Target, a helix-turn-helix transcriptional regulator from Solirubrobacterales (possibly one domain of it): MNAALTPQQALGRAVAERRRTLGLTQEELALRAELHQRWISNVETGRRNPSYSSLRRLARGLTMRTSELVRLAEESDTTSGDG

Starting binder, a nanobody of 125 residues: QVQLVESGGGLVQAGGSLRLSCAASGRTELFLAMGWFRQAPGKEREFVAAIDLIEGSTYYADSVKGRFTISRDNAKNTVYLQMNSLKPEDTAVYYCAARIGVRRNVRDESSYDYWGQGTQVTVSS

Predicted complex (target, then binder):
């Protein structure tokens, strides 16, 4: 069992948690953000490193600013230094 | 489960002011924008104003720019339309609308997912 997440895994965890908090399936988020469901699944499992433009669209579909989504991802990384 | 309820309409003399309110209830955490449209008798429904709920940007039809102001009260899930310098051509049923899709065309009524029942505004000369 790995103790630390990769950056992509940390992002994927933040996306999945926010999506579930909103009560959205991956398919619903995909339709709302005009992304593909497989793409969202790949992001959530850490298998894709999204472009900045795709990340912005994803964050908006999650009803948050991109900066907020990135902050959540960094918090999941637990190895980040105190700011 | 989402409901939008407009209020504040009525009869006013030209040059006067009205403030419309739109109270949203239900699953409002998914809203990305809210807006106002209006429909005069015998005419197509047209865009009036919108507010992006994430970025705060506001948008206005040219015919109302400078006279109408859209604003939001986050605590009450309410959007307002302050209408000043009213003219007889502003007479219409005003509809509140909300959207949950990411698309940026806030002026296009087809991109809005939820609609209120409308409130009548009548401006006499």
């Amino acid at each position: 069992m790995n103790a630390a997440l990769t950056p992509q895994q940390a992002l994927g965890r933040a996306v999945a948690e926010r999506r579930r908090t909103l009560g959205l399936t991956q398919e619903e988020l995909a339709l709302r953000a005009e992304l593909h469901q497989r793409w969202i699944s790949n992001v959530e499992t850490g298998r894709r490193n999204p472009s900045y433009s795709s990340l912005r669209r994803l964050a908006r579909g999650l009803t948050m600013r991109t900066s907020e989504l990135v902050r959540l991802a960094e918090e999941s990384d637990t190895t980040s230094g105190d700011g | 489960q989402v409901q939008l309820v407009e209020s504040g309409g009525g009869l006013v003399q030209a040059g006067g002011s009205l403030r419309l309110s739109c109270a949203a209830s239900g699953r409002t955490e998914l809203f990305l924008a809210m807006g106002w449209f209006r429909q005069a008798p015998g005419k197509e429904r047209e865009f009036v104003a919108a507010i992006d709920l994430i970025e705060g940007s506001t948008y206005y039809a040219d015919s109302v720019k400078g006279r109408f102001t859209i604003s939001r009260d986050n605590a009450k899930n309410t959007v307002y339309l302050q209408m000043n310098s009213l003219k007889p051509e502003d007479t219409a049923v005003y509809y509140c609308a909300a959207r949950i899709g990411v698309r940026r065309n806030v002026r296009d009524e087809s991109s809005y997912d939820y609609w209120g029942q409308g409130t009548q505004v009548t401006v006499s000369s």

The site on the target comprises Leu22, Arg32, Ala33, Arg57, Arg60 and Gly61 in helices, and Gly23, Leu24, Glu34, Thr63, Met64 and Arg65 in loops. Numbering is sequential along each chain, not by an antibody scheme. Every structure and effect here is computed, with no laboratory measurement. Each variant edits the incumbent, the best binder so far, and is compared with it.

## Variant 1

L32I, D52L and E55K arrive together. The binder's Leu32 (CDR1) rests on target Arg32 and Thr63. In CDR2, Asp52 forms a salt bridge with target Arg60, and Glu55 grazes target Arg60 and Arg65. Following these edits, predicted binding is greatly reduced. No reliable pose emerges. Removing two acids beside arginines is plausibly costly, but the edits cannot be separated.

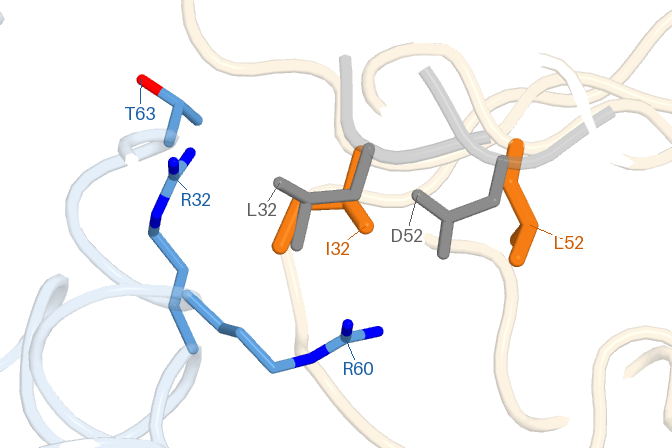
L32I and D52L with target Arg32, Arg60 and Thr63, showing old side chains in gray, new ones in orange and target residues in blue. Only one of the repeated predictions is pictured each time, with dashes for its possible hydrogen bonds; the text follows the consensus of the predictions, so the two can differ.

## Variant 2

E29A, I54V and G101S touch all three binder loops. Glu29 lies against target Leu22, Ile54 covers target Thr63, Met64 and Arg65, and Gly101 brushes target Arg32. The variant keeps its predicted affinity, and the incumbent stays. Ala29 makes a backbone hydrogen bond to target Thr63, Val54 retains isoleucine's partners, and Ser101 finds no steady contact.

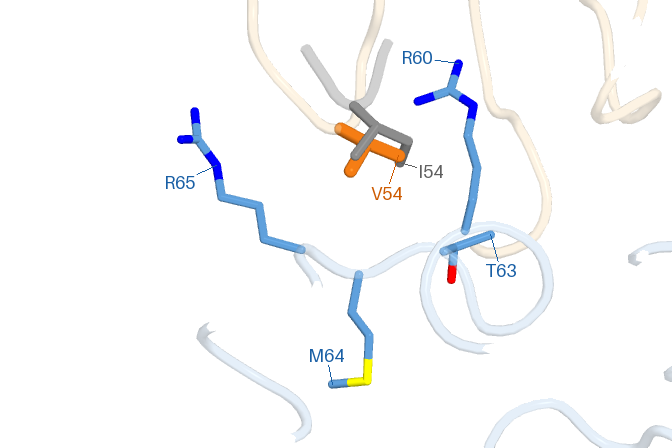
I54V with target Thr63, Met64 and Arg65.

## Variant 3

L32R replaces the binder leucine that sits against target Arg32 and Thr63. When it is introduced, the modelled complex is much weaker. The binder has no dependable placement, probably because a long, positive side chain suits this arginine-rich surface poorly.

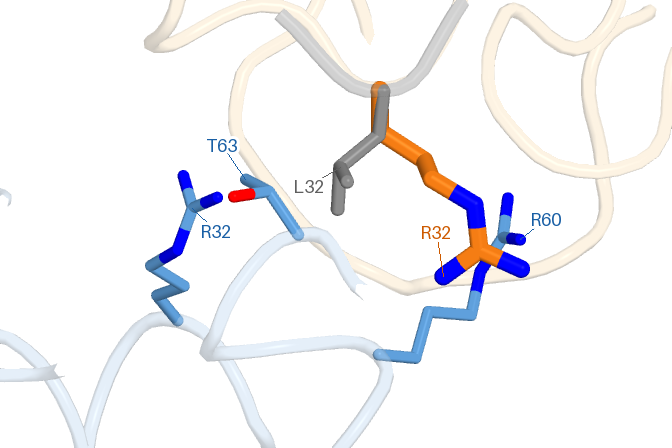
L32R, laid onto the earlier design's pose, with target Arg32, Arg60 and Thr63.

## Variant 4

G101L adds a side chain in CDR3, where glycine only skims target Arg32. This variant is predicted to bind more tightly and becomes the incumbent. Leu101 packs against that arginine, whose aliphatic stem offers a nonpolar surface. Replacing glycine may also steady the loop.

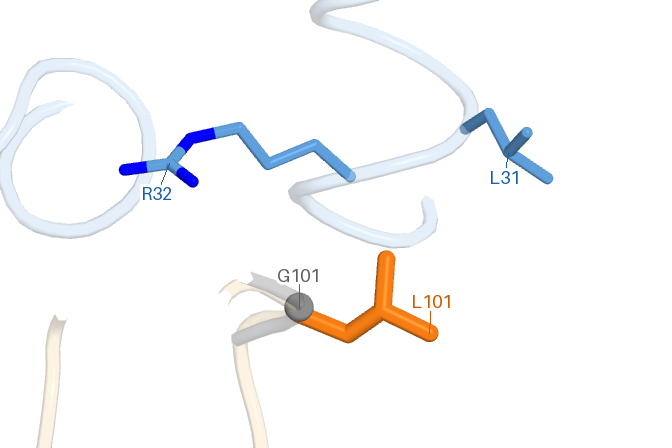
G101L with target Leu31 and Arg32.

## Variant 5

L30N alters CDR1, where Leu30 nestles against target Leu22, Leu24 and Arg32 and hydrogen-bonds to Arg32 through its backbone. The edit is a large predicted loss for binding. No convincing pose remains. Asparagine is similar in size but polar, so it likely makes a poor partner for the two leucines.

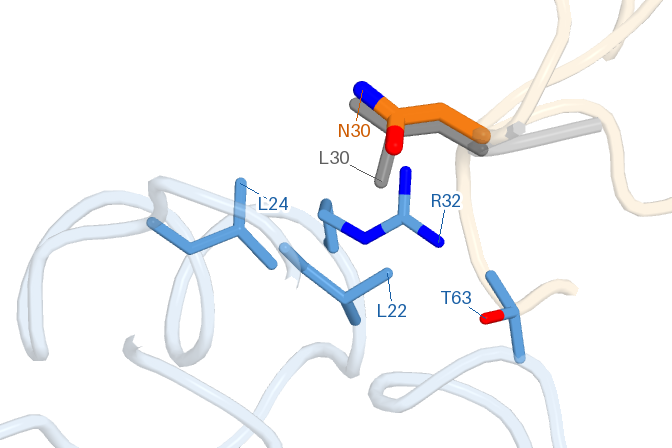
L30N with target Leu22, Leu24 and Arg32.

## Variant 6

L30Q, I100S and L101I surround target Arg32. The binder's Leu30 and Leu101 pack on it, and the backbones of Leu30 and Ile100 hydrogen-bond to it. Following these edits, predicted binding falls sharply. The pose is unresolved. A second amide at position 30 could explain this, though the other edits may contribute.

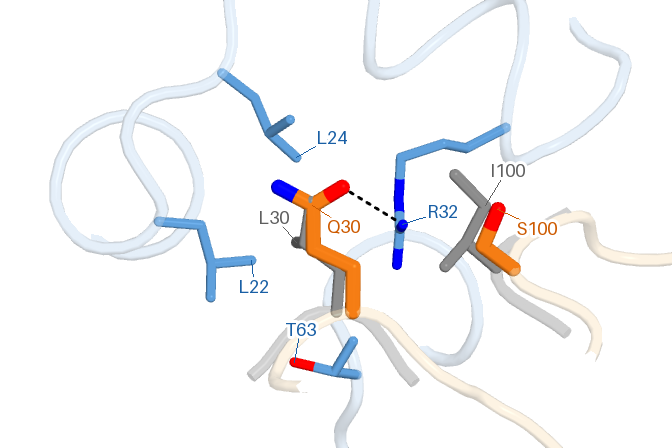
L30Q and I100S with target Leu22, Leu24 and Arg32.

## Variant 7

E29R reverses the charge of the CDR1 residue leaning on target Leu22. The variant holds about the same predicted affinity and is not carried forward. Arg29 keeps that packing and adds a hydrogen bond to the leucine's backbone. With alanine also tolerated, this position seems undemanding.

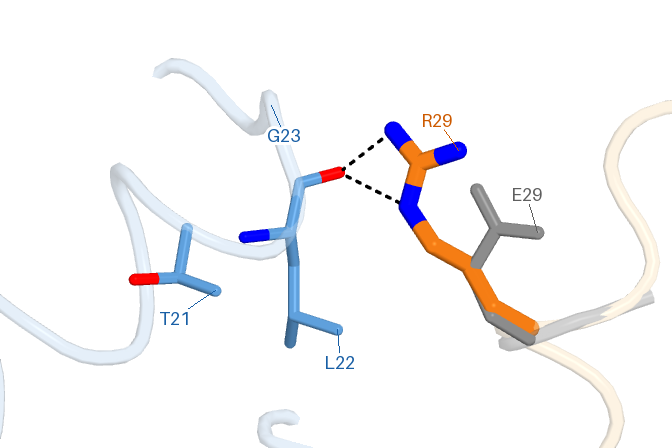
E29R with target Thr21, Leu22 and Gly23.

## Variant 8

L30G, L32F and I54V change three hydrophobic binder residues. Leu30 meets target Leu22, Leu24 and Arg32, Leu32 meets target Arg32 and Thr63, and Ile54 spans target Thr63 to Arg65. With these edits, the modelled complex is far weaker. It has no trustworthy pose. I54V was tolerated in variant 2, so suspicion falls on the two leucine replacements.

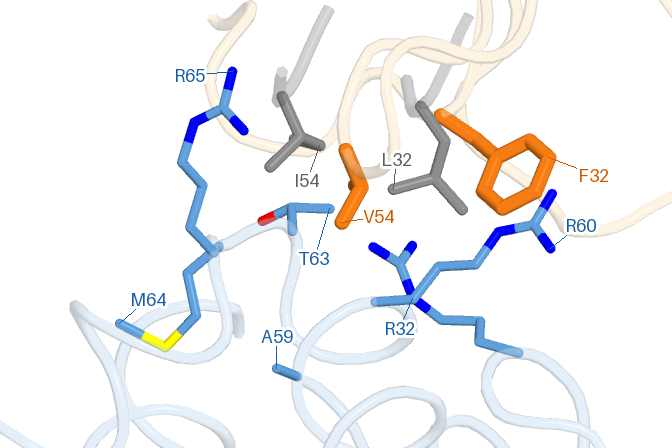
I54V and L32F with target Arg32, Thr63, Met64 and Arg65.

## Variant 9

E55D, V102M and D113N fall in CDR2 and CDR3. Glu55 now packs on target Arg65 and bonds to it through its backbone. Val102 shares a backbone-to-backbone hydrogen bond with target Arg32 and packs on target Arg32, Ala33 and Arg60. Asp113 has no steady contact. The variant is predicted to bind more tightly, and all three edits carry forward.

Asp55 keeps the hydrogen bond without the packing, Met102 keeps its own bond while shifting its packing from target Arg32 to Arg57, and Asn113 stays clear. The binder's Leu32 leaves target Thr63, and its Arg99 is no longer near target Arg60. Reduced repulsion may help, but no single edit can take credit.

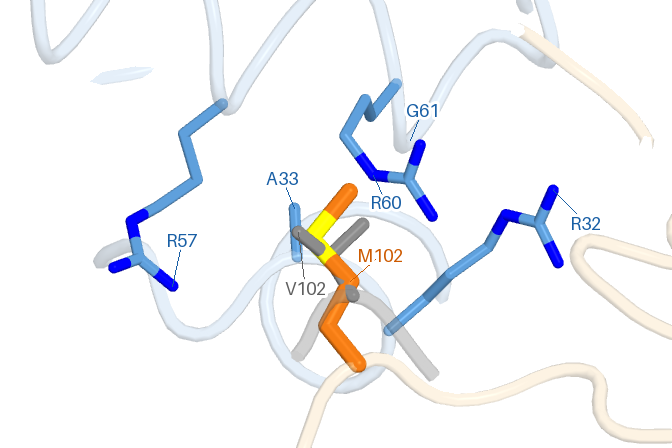
V102M with target Arg32, Ala33, Arg57 and Arg60.

## Variant 10

R27T, L32Q and M102Q introduce neutral polar groups. The binder's Arg27 hydrogen-bonds to the backbone of target Leu22 and Gly23, Leu32 rests on target Arg32, and Met102 bonds to that arginine's backbone while covering target Ala33, Arg57 and Arg60. Together, the edits are a large predicted loss.

Thr27 loses contact, and both glutamines hydrogen-bond to target Arg60, which also gains packing from binder Ile54 and a salt bridge from Asp55. These additions apparently cannot replace the lost backbone bonds and packing.

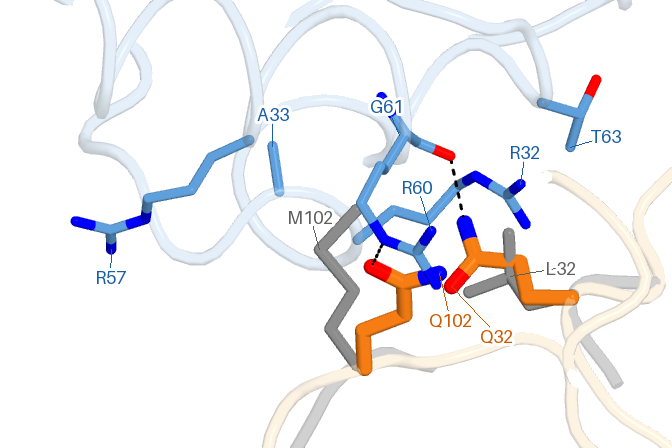
M102Q and L32Q with target Arg32, Ala33, Arg57 and Arg60.

## Variant 11

L30Q, D52Q and I100Q place glutamine in each binder loop. Leu30 contacts target Leu22, Leu24 and Arg32, Asp52 pairs with target Arg60, and Ile100's backbone bonds to target Arg32. Following these edits, predicted binding is greatly reduced. The model settles on no firm pose. Losing hydrophobic packing or the ion pair could each account for it.

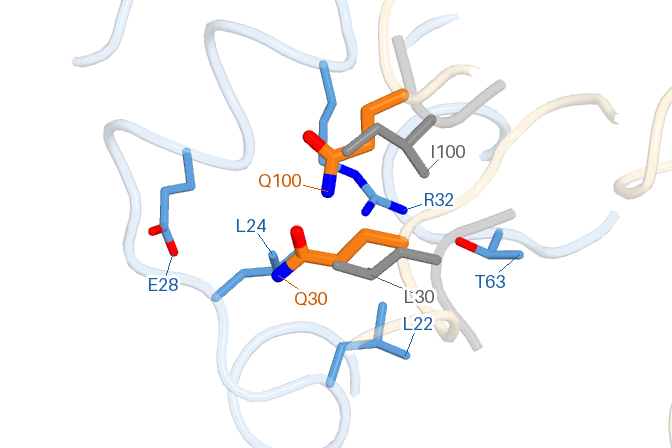
L30Q and I100Q with target Leu22, Leu24 and Arg32.

## Variant 12

L30F puts an aromatic ring where the binder's leucine meets target Leu22, Leu24 and Arg32. The variant loses much of its predicted affinity. Phe30 retains both leucine contacts and the backbone bond, but no longer packs on the arginine. Together with L30N, this suggests that shape matters as well as hydrophobicity.

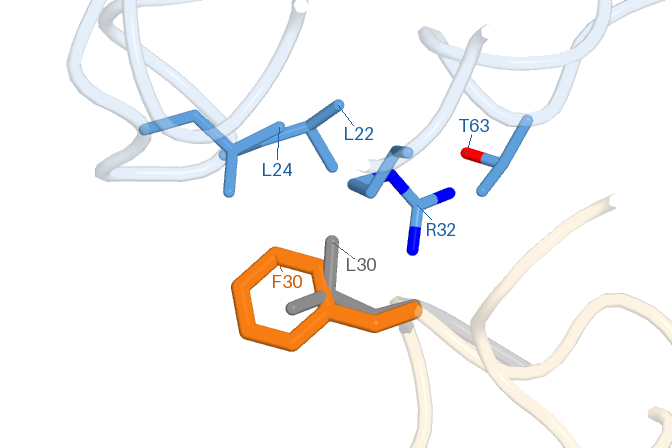
L30F with target Leu22, Leu24 and Arg32.

## Variant 13

D55W enlarges the CDR2 residue whose backbone hydrogen-bonds to target Arg65. When it is introduced, the modelled complex is weaker. Trp55 spreads over target Arg56, Arg60 and Arg65, and binder Leu32 reaches target Arg60, but the hydrogen bond disappears. The extra packing apparently does not repay losing that bond and a negative charge among arginines.

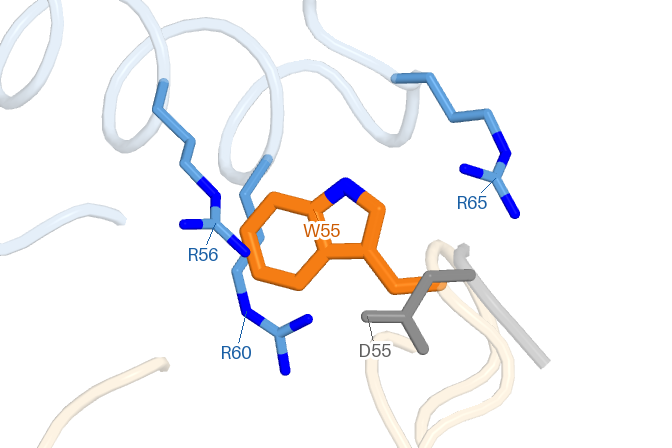
D55W with target Arg56, Arg60 and Arg65.

## Variant 14

R99L, M102V and R103G all lie in CDR3. Arg99 has no steady contact, Met102 bonds to target Arg32's backbone and covers target Ala33, Arg57 and Arg60, and Arg103 now just grazes target Glu34. This variant is predicted to bind more tightly and becomes the incumbent.

Val102 keeps methionine's contacts, while Leu99 and Gly103 make no lasting ones. The binder's Arg104 gains a salt bridge to target Glu34, and its Leu32 gains packing on target Arg60 and Thr63. Shedding two positive charges may suit this basic site, though no edit is tested alone.

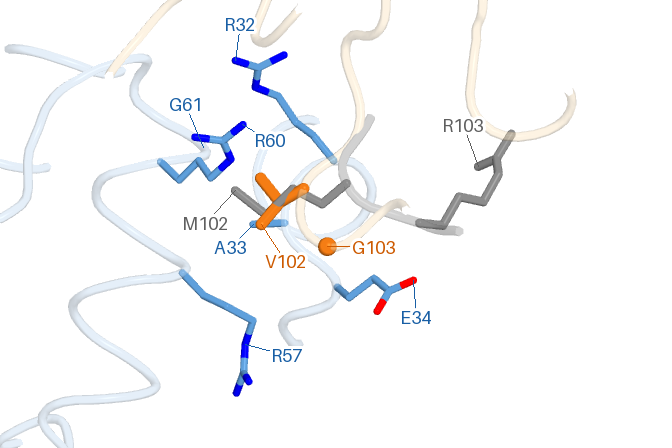
M102V and R103G with target Arg32, Ala33, Glu34, Arg57 and Arg60.

## Variant 15

L30W, L101R and R104M come together. The binder's Leu30 packs on target Leu22, Leu24 and Arg32, Leu101 now only brushes that arginine, and Arg104 pairs with target Glu34. The combination is a large predicted loss for binding.

Trp30 keeps its backbone bond but packs only on target Leu24, Arg101 remains marginal, and Met104 cannot form the salt bridge. Binder Arg27 also loses its bond to target Leu22, and binder Leu32 leaves target Arg32, suggesting that CDR1 is displaced.

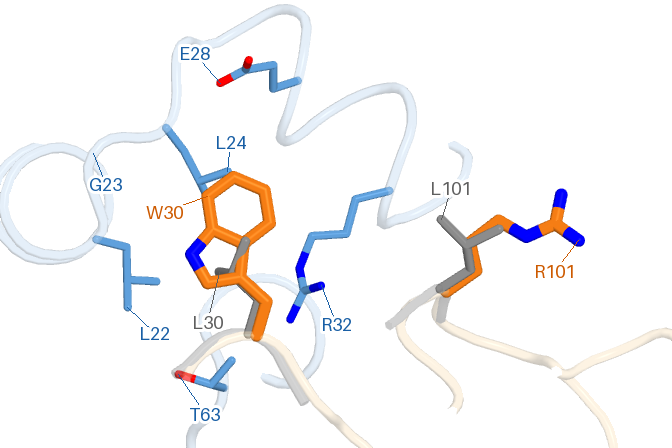
L30W and L101R with target Leu22, Leu24 and Arg32.

## Variant 16

D52Y replaces the CDR2 acid that pairs with target Arg60. Following this edit, predicted binding drops steeply. Tyr52 hydrogen-bonds to the arginine and packs against it, and binder Glu29 gains a backbone bond to target Thr63. However, binder Leu32 loses target Arg32 and Arg60, and Asp55 loses its bond to target Arg65. The lost charge and added bulk probably both matter.

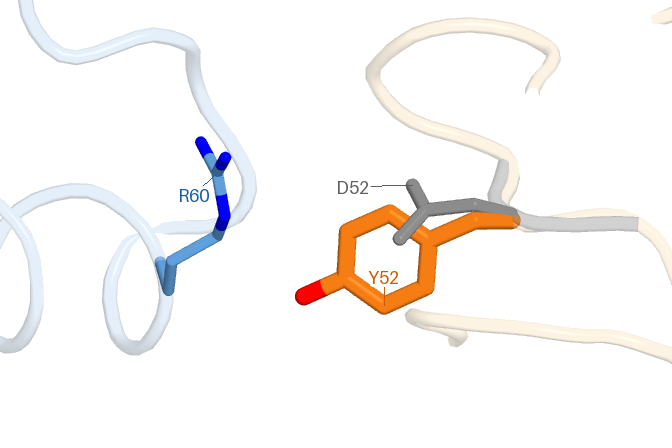
D52Y with target Arg60.

## Variant 17

L30Y, D55S and I100V alter three binder residues that make backbone hydrogen bonds: Leu30 and Ile100 to target Arg32, and Asp55 to target Arg65. Leu30 also fills the patch beside target Leu22 and Leu24. The variant loses much of its predicted affinity. No credible pose is found. Tyrosine may fit as poorly as phenylalanine, but the other edits are not excluded.

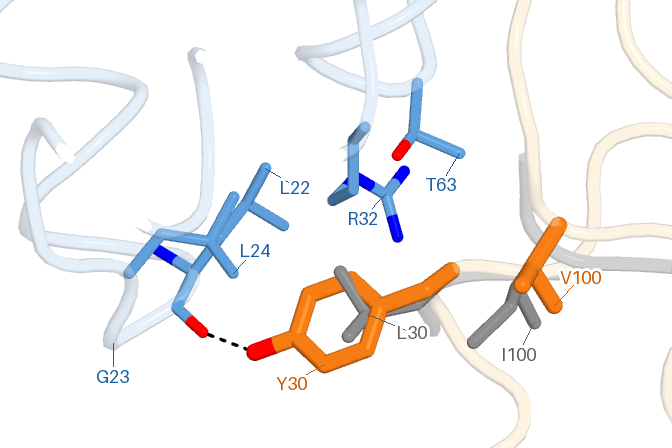
L30Y and I100V with target Leu22, Leu24 and Arg32.

## What the target wants

The overall best is variant 14: QVQLVESGGGLVQAGGSLRLSCAASGRTELFLAMGWFRQAPGKEREFVAAIDLIDGSTYYADSVKGRFTISRDNAKNTVYLQMNSLKPEDTAVYYCAALILVGRNVRDESSYNYWGQGTQVTVSS

It differs from the start by E55D, R99L, G101L, R103G and D113N. Its predicted binding is far stronger, with moderate confidence in the interface.

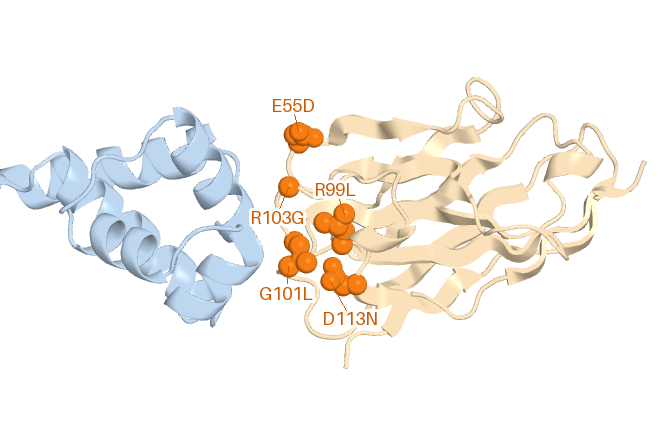
The final complex, with the target pale blue, the binder pale orange and side chains that differ from the start as orange spheres.

The predictions favor leucine at binder position 30, against target Leu22, Leu24 and Arg32, and at binder position 32, against target Arg32, Arg60 and Thr63. They favor aspartate at 52 for target Arg60, a small acid at 55 near target Arg65, and leucine over glycine at 101. Aliphatic side chains serve at 54 and 102. The best model also uses binder Arg27 to reach the target's backbone, Arg104 to pair with target Glu34, and backbone bonds from positions 30, 100 and 102 to target Arg32. Position 29 appears permissive.

The predictions disfavor polar or aromatic residues at binder position 30, arginine at 32, and bulky rings in place of the acids at 52 and 55. Less certainly, they favor removing CDR3 arginines that lack a firm partner.